# Designing a minibinder against a Mycobacteriales glyoxalase

How do you grip a surface made mostly of β-strands and loops, where greasy side chains sit among charges and polar backbone groups? That is the problem at this site on a glyoxalase from Mycobacteriales: a binder has to cover the nonpolar parts without stripping the polar ones of their partners. All structures and binding effects described here are predicted by computer, and none is measured.

Target sequence: MSSVFFADIPETEPIWKNAVGDSALEIRHVGTYVELRFPDAITIDRRSTGARHAVWYSCLGALDHARVVQFDKDALRIVADSGS

Starting minibinder, 93 residues: SLNRSRLRLRIKIGEQEVEVSAVGEKSEDGIVNQIDDTRVLVEVTYKLKSGKTAKVFLIVDVEKLEAKISFASDEDGKPVKVNEKVTVKRISN

Predicted complex (target, then binder):
């Protein structure tokens, strides 16, 4: 199981709420973060979020057993990665 | 104990060092969050070679006293690489 963390603030809400899992996706609130849990991958289409440029590029917190494969003007895509 | 003790950690990223406090119930400074029984997520600031500030997110195993950089971003929010050795030491009591 993999995770990605976003700051739990109003500005990031459209970002993680628009996340789409390739399979299952679970959302948890962990301290000052929102954690998205996923077994394989998630994608967030930037246009769907309406996020401003600065919010989009500053939204990403930590990753757990995951890596970013796309983070640009079009999308944020994160895949499971159990690498050392 | 892990969930009810106050933790104090000294984290060294290359030549830079920060001290953070972690409590199992709630962080006093709000920059440390427990993510499972043995691990905490730590958010720190880090000075890049350019002189600009970066945010660095670490996952720290407080039993093994091991840390890794999970993600880092510059002042504009853009990803950056911090290719430095990371060490952690518990400093309570």
């Amino acid at each position: 199981m993999s995770s990605v963390f976003f700051a739990d603030i109003p500005e990031t809400e459209p970002i993680w709420k628009n996340a789409v899992g390739d399979s299952a996706l679970e959302i948890r609130h962990v301290g000052t973060y929102v954690e998205l849990r996923f077994p394989d991958a998630i994608t967030i289409d930037r246009r769907s979020t309406g996020a401003r440029h600065a919010v989009w590029y500053s939204c990403l917190g930590a990753l757990d057993h995951a890596r970013v494969v796309q983070f640009d003007k079009d999308a944020l895509r994160i895949v499971a990665d159990s690498g050392s | 104990s892990l969930n009810r003790s106050r933790l104090r950690l000294r984290i060294k990223i290359g030549e830079q060092e920060v001290e953070v406090s972690a409590v199992g119930e709630k962080s006093e400074d709000g920059i440390v969050n427990q993510i499972d029984d043995t691990r905490v997520l730590v958010e720190v600031t880090y000075k890049l070679k350019s002189g600009k500030t970066a945010k660095v997110f670490l996952i720290v195993d407080v039993e093994k006293l091991e840390a890794k950089i999970s993600f880092a971003s510059d002042e504009d929010g853009k990803p950056v690489k911090v290719n430095e050795k990371v060490t952690v030491k518990r400093i309570s009591n």

At each step, a script mutates the best binder so far, called the baseline. Mutations always belong to the binder.

Step 1. N33→V/F57→Q changes two strand residues. N33, on strand 4, hydrogen-bonds to target T32 and touches Y33, while F57, on strand 6, covers target Y33, G61 and A62. In the prediction, the pair neither helps nor hurts binding, so the baseline stays. V33 meets target V30 and Y33, and Q57 keeps only G61 and A62. New nonpolar contact may offset the losses.

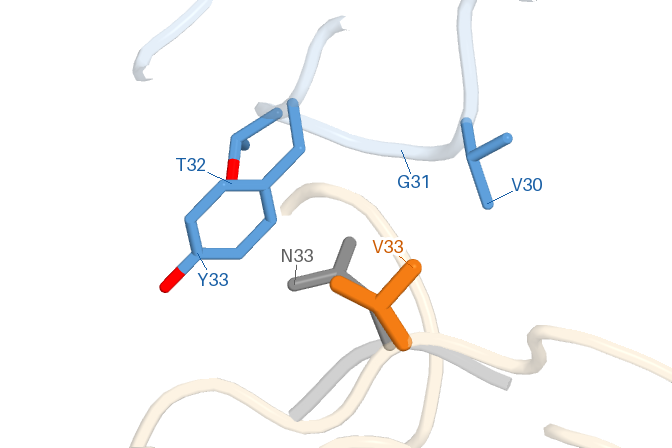
N33→V beside target V30, G31, T32 and Y33, with the old side chain gray, the new one orange and target residues blue. Dashes in these pictures mark polar contacts in a single prediction; only those that persist from model to model count as bonds in the text.

Step 2. I59→V/G77→E shortens a strand 6 residue resting against target D64 and replaces a loop glycine that grazes target Y57 and S58. This is likely a setback, and it is dropped. The model cannot place the variant reliably, so lost packing and a poorly accommodated glutamate are both only possibilities.

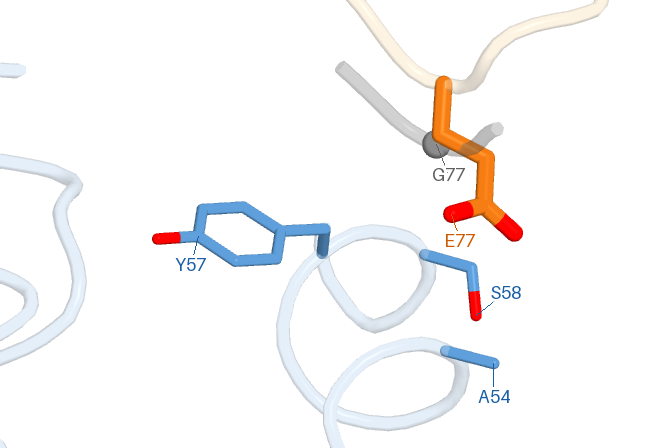
G77→E near target A54, Y57 and S58.

Step 3. I11→G/K26→N/E75→Q alters strand 1, strand 3 and a loop, at positions with no lasting target contact. The predicted change in binding is negligible, and the baseline stands. The replacements also stay off the target, which probably explains the tie.

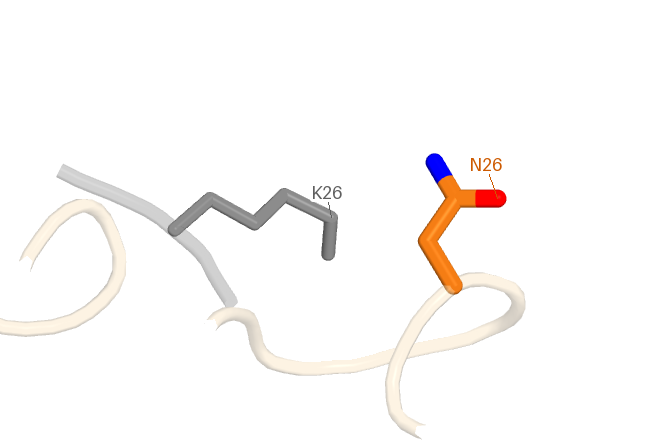
K26→N, with the old binder laid onto the new pose and no target residue close enough to draw.

Step 4. R39→L/E43→D changes strand 5, where R39 forms a salt bridge with target D64 and E43 hydrogen-bonds to target Y33. Following these mutations, the modelled complex shows greatly impaired binding, and they are discarded. No dependable structure emerges, but leucine cannot form a salt bridge, and aspartate may fall short of the tyrosine.

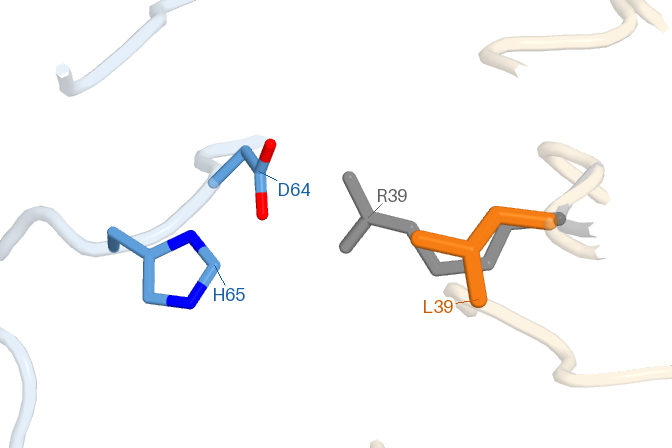
R39→L near target D64 and H65, with the variant laid onto the earlier pose.

Step 5. I35→V/F57→G/F71→S shrinks three hydrophobic residues. I35 touches target F5, F57 covers the patch around target Y33, and binder F71, on strand 7, leans on target L60. Relative to the baseline, the variant is predicted to bind far worse and is set aside. Its placement is uncertain, though removing so much nonpolar surface could plausibly undermine the interface.

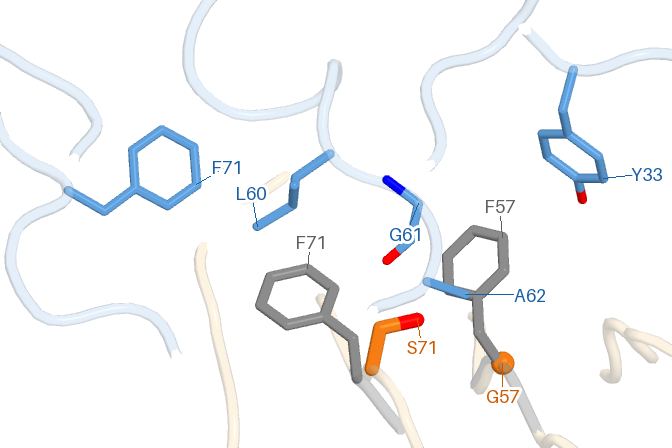
F71→S/F57→G laid onto the earlier pose, beside target Y33, L60, G61, A62 and F71.

Step 6. R39→K changes only the partner of target D64, keeping its positive charge. In the computed evaluation this hurts binding, so arginine stays. There is no trustworthy pose to inspect, but charge alone seems insufficient. Arginine's longer reach and forked hydrogen-bonding tip may matter.

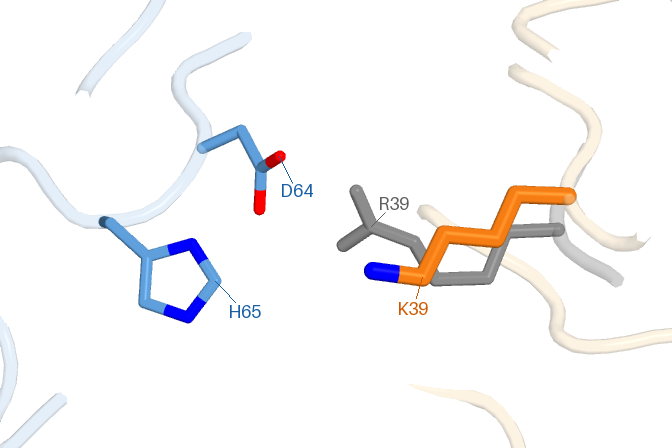
R39→K near target D64 and H65.

Step 7. G30→L/I35→V/F57→N changes a loop glycine with no steady contact, the isoleucine against target F5, and the ring over target Y33, G61 and A62. The combination is a predicted setback and is not kept. The binding geometry is unresolved; reduced hydrophobic coverage and an altered loop are both candidate causes.

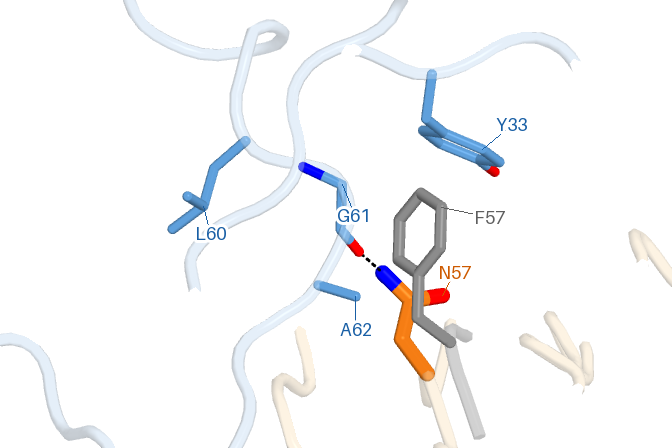
F57→N beside target Y33, L60, G61 and A62.

Step 8. N33→S/F71→N replaces the asparagine bonded to target T32 and the ring against target L60. The predicted change in binding is a large increase, and both mutations enter the baseline. S33 gives up the T32 bonds but still touches target Y33, while N71 hydrogen-bonds to the backbone of target G61. Satisfying that backbone may be worth more than covering L60, although neither mutation is tested alone.

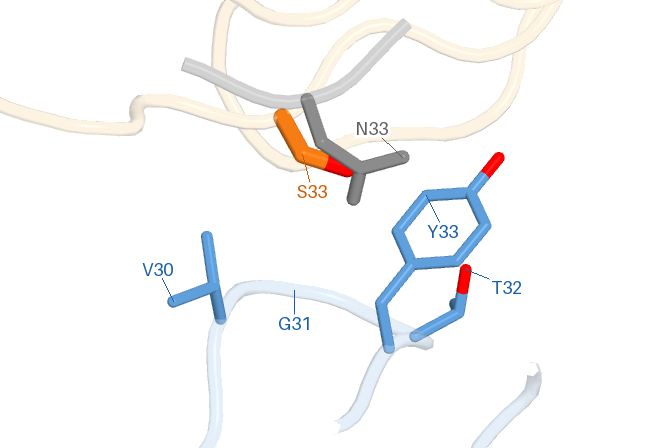
N33→S beside target V30, G31, T32 and Y33.

Step 9. F57→L/K78→Q swaps the ring over target Y33, G61 and A62, along with a loop lysine lacking steady contact. Afterward, the modelled complex shows sharply impaired binding, so the baseline holds. L57 reaches the same residues, and N71 adds contacts with target L60 and G61, but binder S33 loses target Y33 and binder L41 loses target A62. A flat ring may seat the surrounding sheet better than a branched chain does.

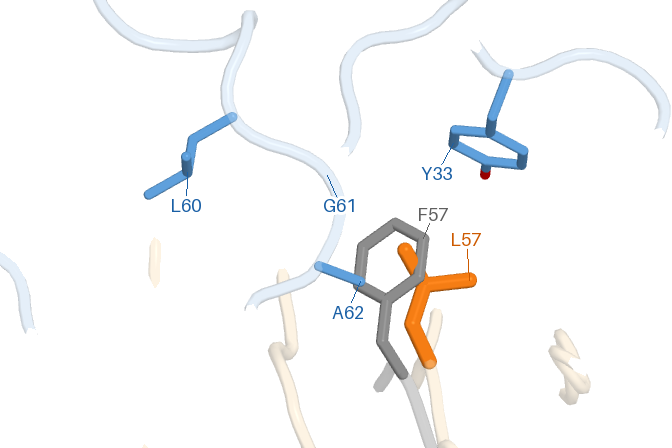
F57→L beside target Y33, L60, G61 and A62.

Step 10. E43→H/F57→I changes the glutamate bonded to target Y33 and the ring lying against that same tyrosine. Compared with the baseline, this is expected to bind much worse, and it is rejected. H43 preserves the hydrogen bond, but I57 touches only target G61, and S33 again loses Y33. New contacts from I35 to target V30 and from N71 to the target L60 backbone apparently fail to compensate.

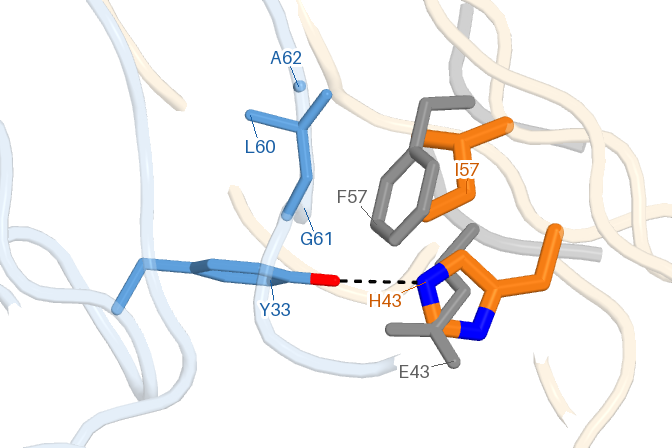
F57→I/E43→H with target Y33, L60, G61 and A62.

Step 11. S70→R/N71→D puts charges on strand 7. S70 sits against target A62 and hydrogen-bonds to the L63 backbone, while N71 bonds to the target G61 backbone. In the prediction, the pair hurts binding badly and is dropped. No reliable pose results. This close approach may leave little room for arginine, or for water around either charge.

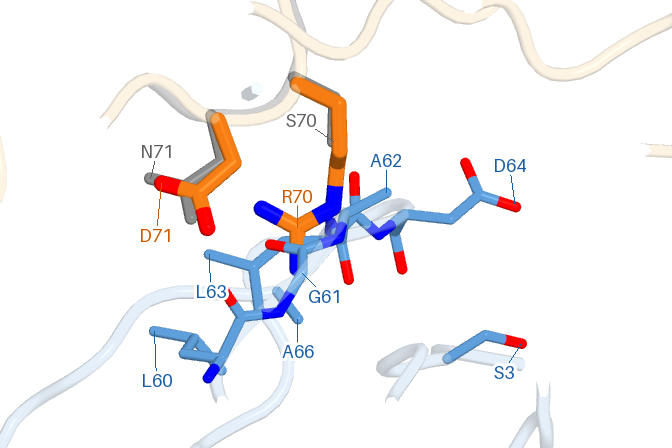
S70→R/N71→D laid onto the earlier pose, near target residues including L60, G61, A62 and L63.

Step 12. I59→S/S70→D replaces the isoleucine against target D64 and the serine beside target A62 and L63. This is likely a major setback, and the baseline is unchanged. The model finds no convincing placement. Aspartate might repel target D64, while serine at 59 would offer less packing.

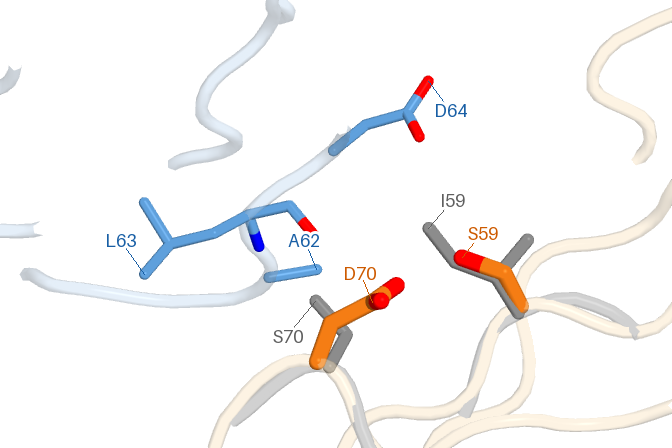
S70→D/I59→S laid onto the earlier pose, beside target A62, L63 and D64.

Step 13. S70→M/N71→H enlarges both residues that bond to the target backbone at L63 and G61. The computed change in binding is a large decrease, so neither is kept. The pose is again uncertain, but since these replacements are mostly uncharged, bulk may be enough to disrupt this region.

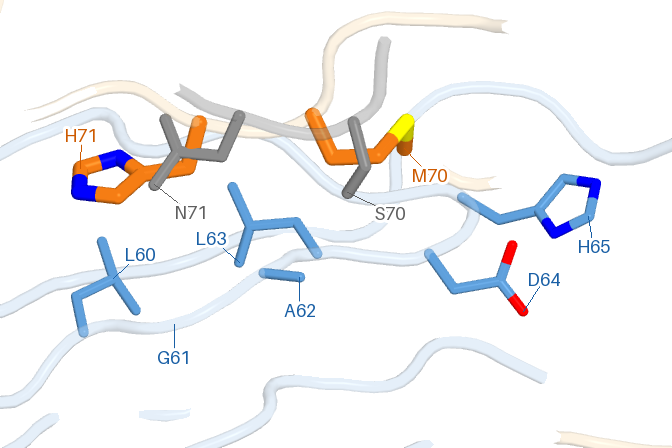
S70→M/N71→H along target L60 through H65.

Step 14. G77→S adds a small side chain to the loop that skims target Y57 and S58. Following this mutation, the modelled complex shows improved binding and becomes the baseline. S77 now rests against S58 in the target helix, suggesting that it fills a small gap. As the only mutation, it earns the credit.

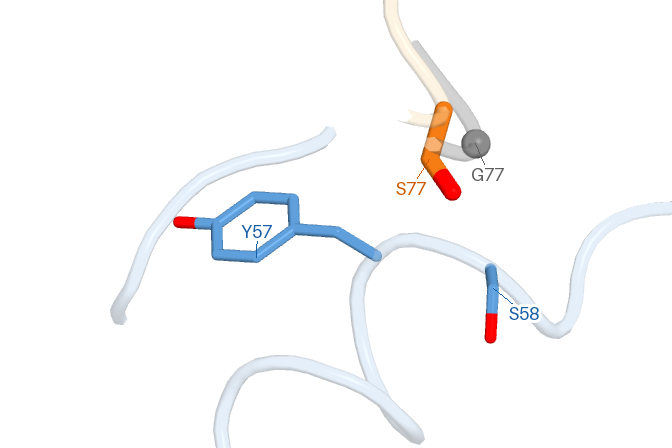
G77→S beside target Y57 and S58.

Step 15. I31→E/S77→G changes a strand 4 residue that brushes target T32 and removes the serine against target S58. Relative to the baseline, the pair is predicted to bind worse and is discarded. E31 gains a hydrogen bond to T32, while G77 only grazes the helix. The new bond seemingly does not repay the loss of the serine.

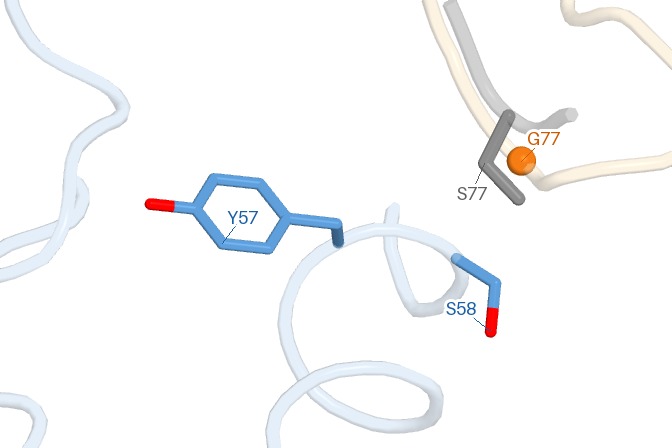
S77→G beside target Y57 and S58.

Step 16. D29→N/S70→A/S77→G changes a loop aspartate without steady contact, the serine beside target A62 and L63, and the serine against target S58. In the computed evaluation the trio helps binding, and all three carry forward. A70 nestles against A62 and bonds to L63 backbone to backbone, which needs no hydroxyl. Binder K68 gains a salt bridge to target D64 and N71 settles against target G61, although S33 loses target Y33 and L41 loses target A62. N29 stays off the target, and G77 makes only glancing contact. A better-seated strand 7 may outweigh the loss of S77, but the contributions are not separated.

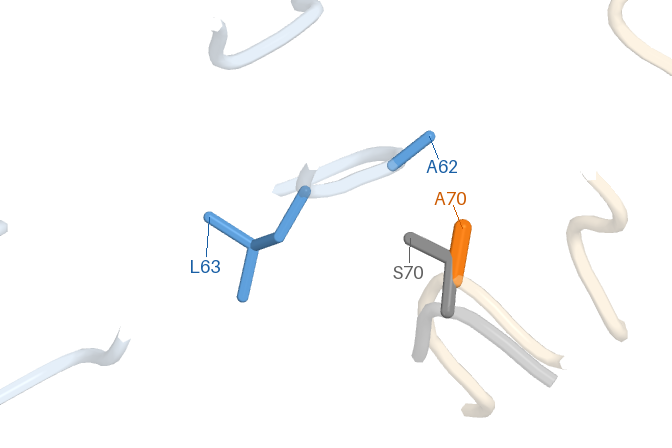
S70→A beside target A62 and L63.

Step 17. A70→S/N71→Y replaces the alanine against target A62 and the asparagine bonded to target G61. This is likely a large setback, and the baseline stays. Y71 lies against target L60 and G61 without the hydrogen bond, and S70 bonds to L63 but leaves A62. The K68 salt bridge disappears, S33 shifts from target V30 to Y33, and L41 regains target A62. Since earlier baselines tolerate S70, tyrosine is the likelier cause of so large a drop.

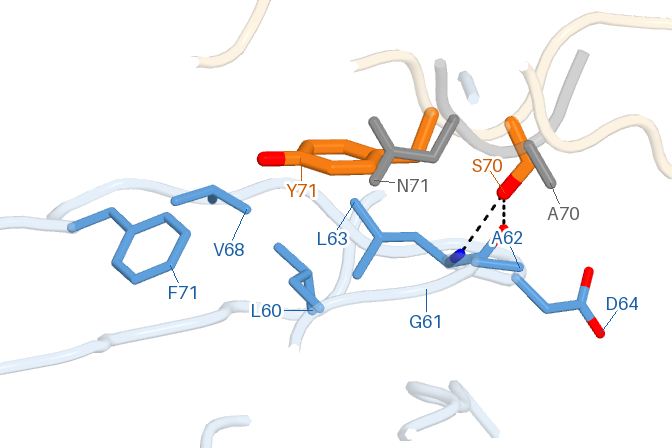
N71→Y/A70→S near target L60 through D64, V68 and F71.

The best design comes from step 16. It carries D29→N/N33→S/S70→A/F71→N and is predicted to bind far better than the start, with a confidently modelled interface.

Final sequence: SLNRSRLRLRIKIGEQEVEVSAVGEKSENGIVSQIDDTRVLVEVTYKLKSGKTAKVFLIVDVEKLEAKIANASDEDGKPVKVNEKVTVKRISN

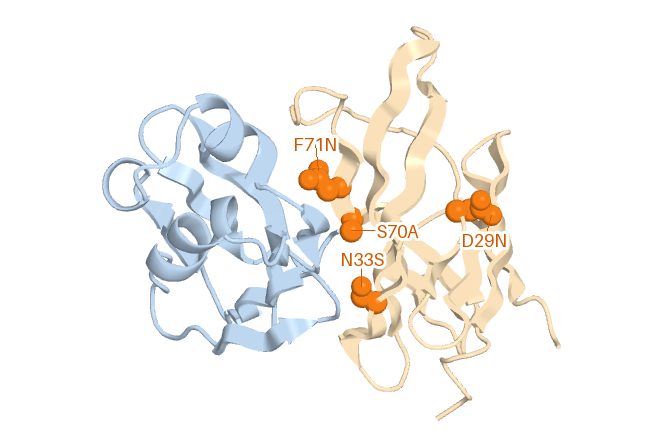
The final complex, with the target pale blue, the binder pale orange and side chains that differ from the start as orange spheres.

The predictions favor a binder that fits closely along the target strand from G61 to D64. That means a small residue at binder position 70 and asparagine at 71 to meet the target backbone. Target D64 takes salt bridges from R39 and K68, with I59 alongside, and arginine is preferred to lysine at 39 even though target R37 lies nearby.

They also favor nonpolar cover: the F57 ring over target Y33, G61 and A62, and I35 and L41 against target F5. E43 supplies a hydrogen bond to target Y33, and a small serine at 33 sits by target V30. Serine at binder position 77 helps on its own, though it is untested in the final design. The things to avoid, judging mostly from combined mutations, are bulk or charge at 70 and 71, shorter side chains facing target D64, and loss of the ring at 57, which never does better than a tie.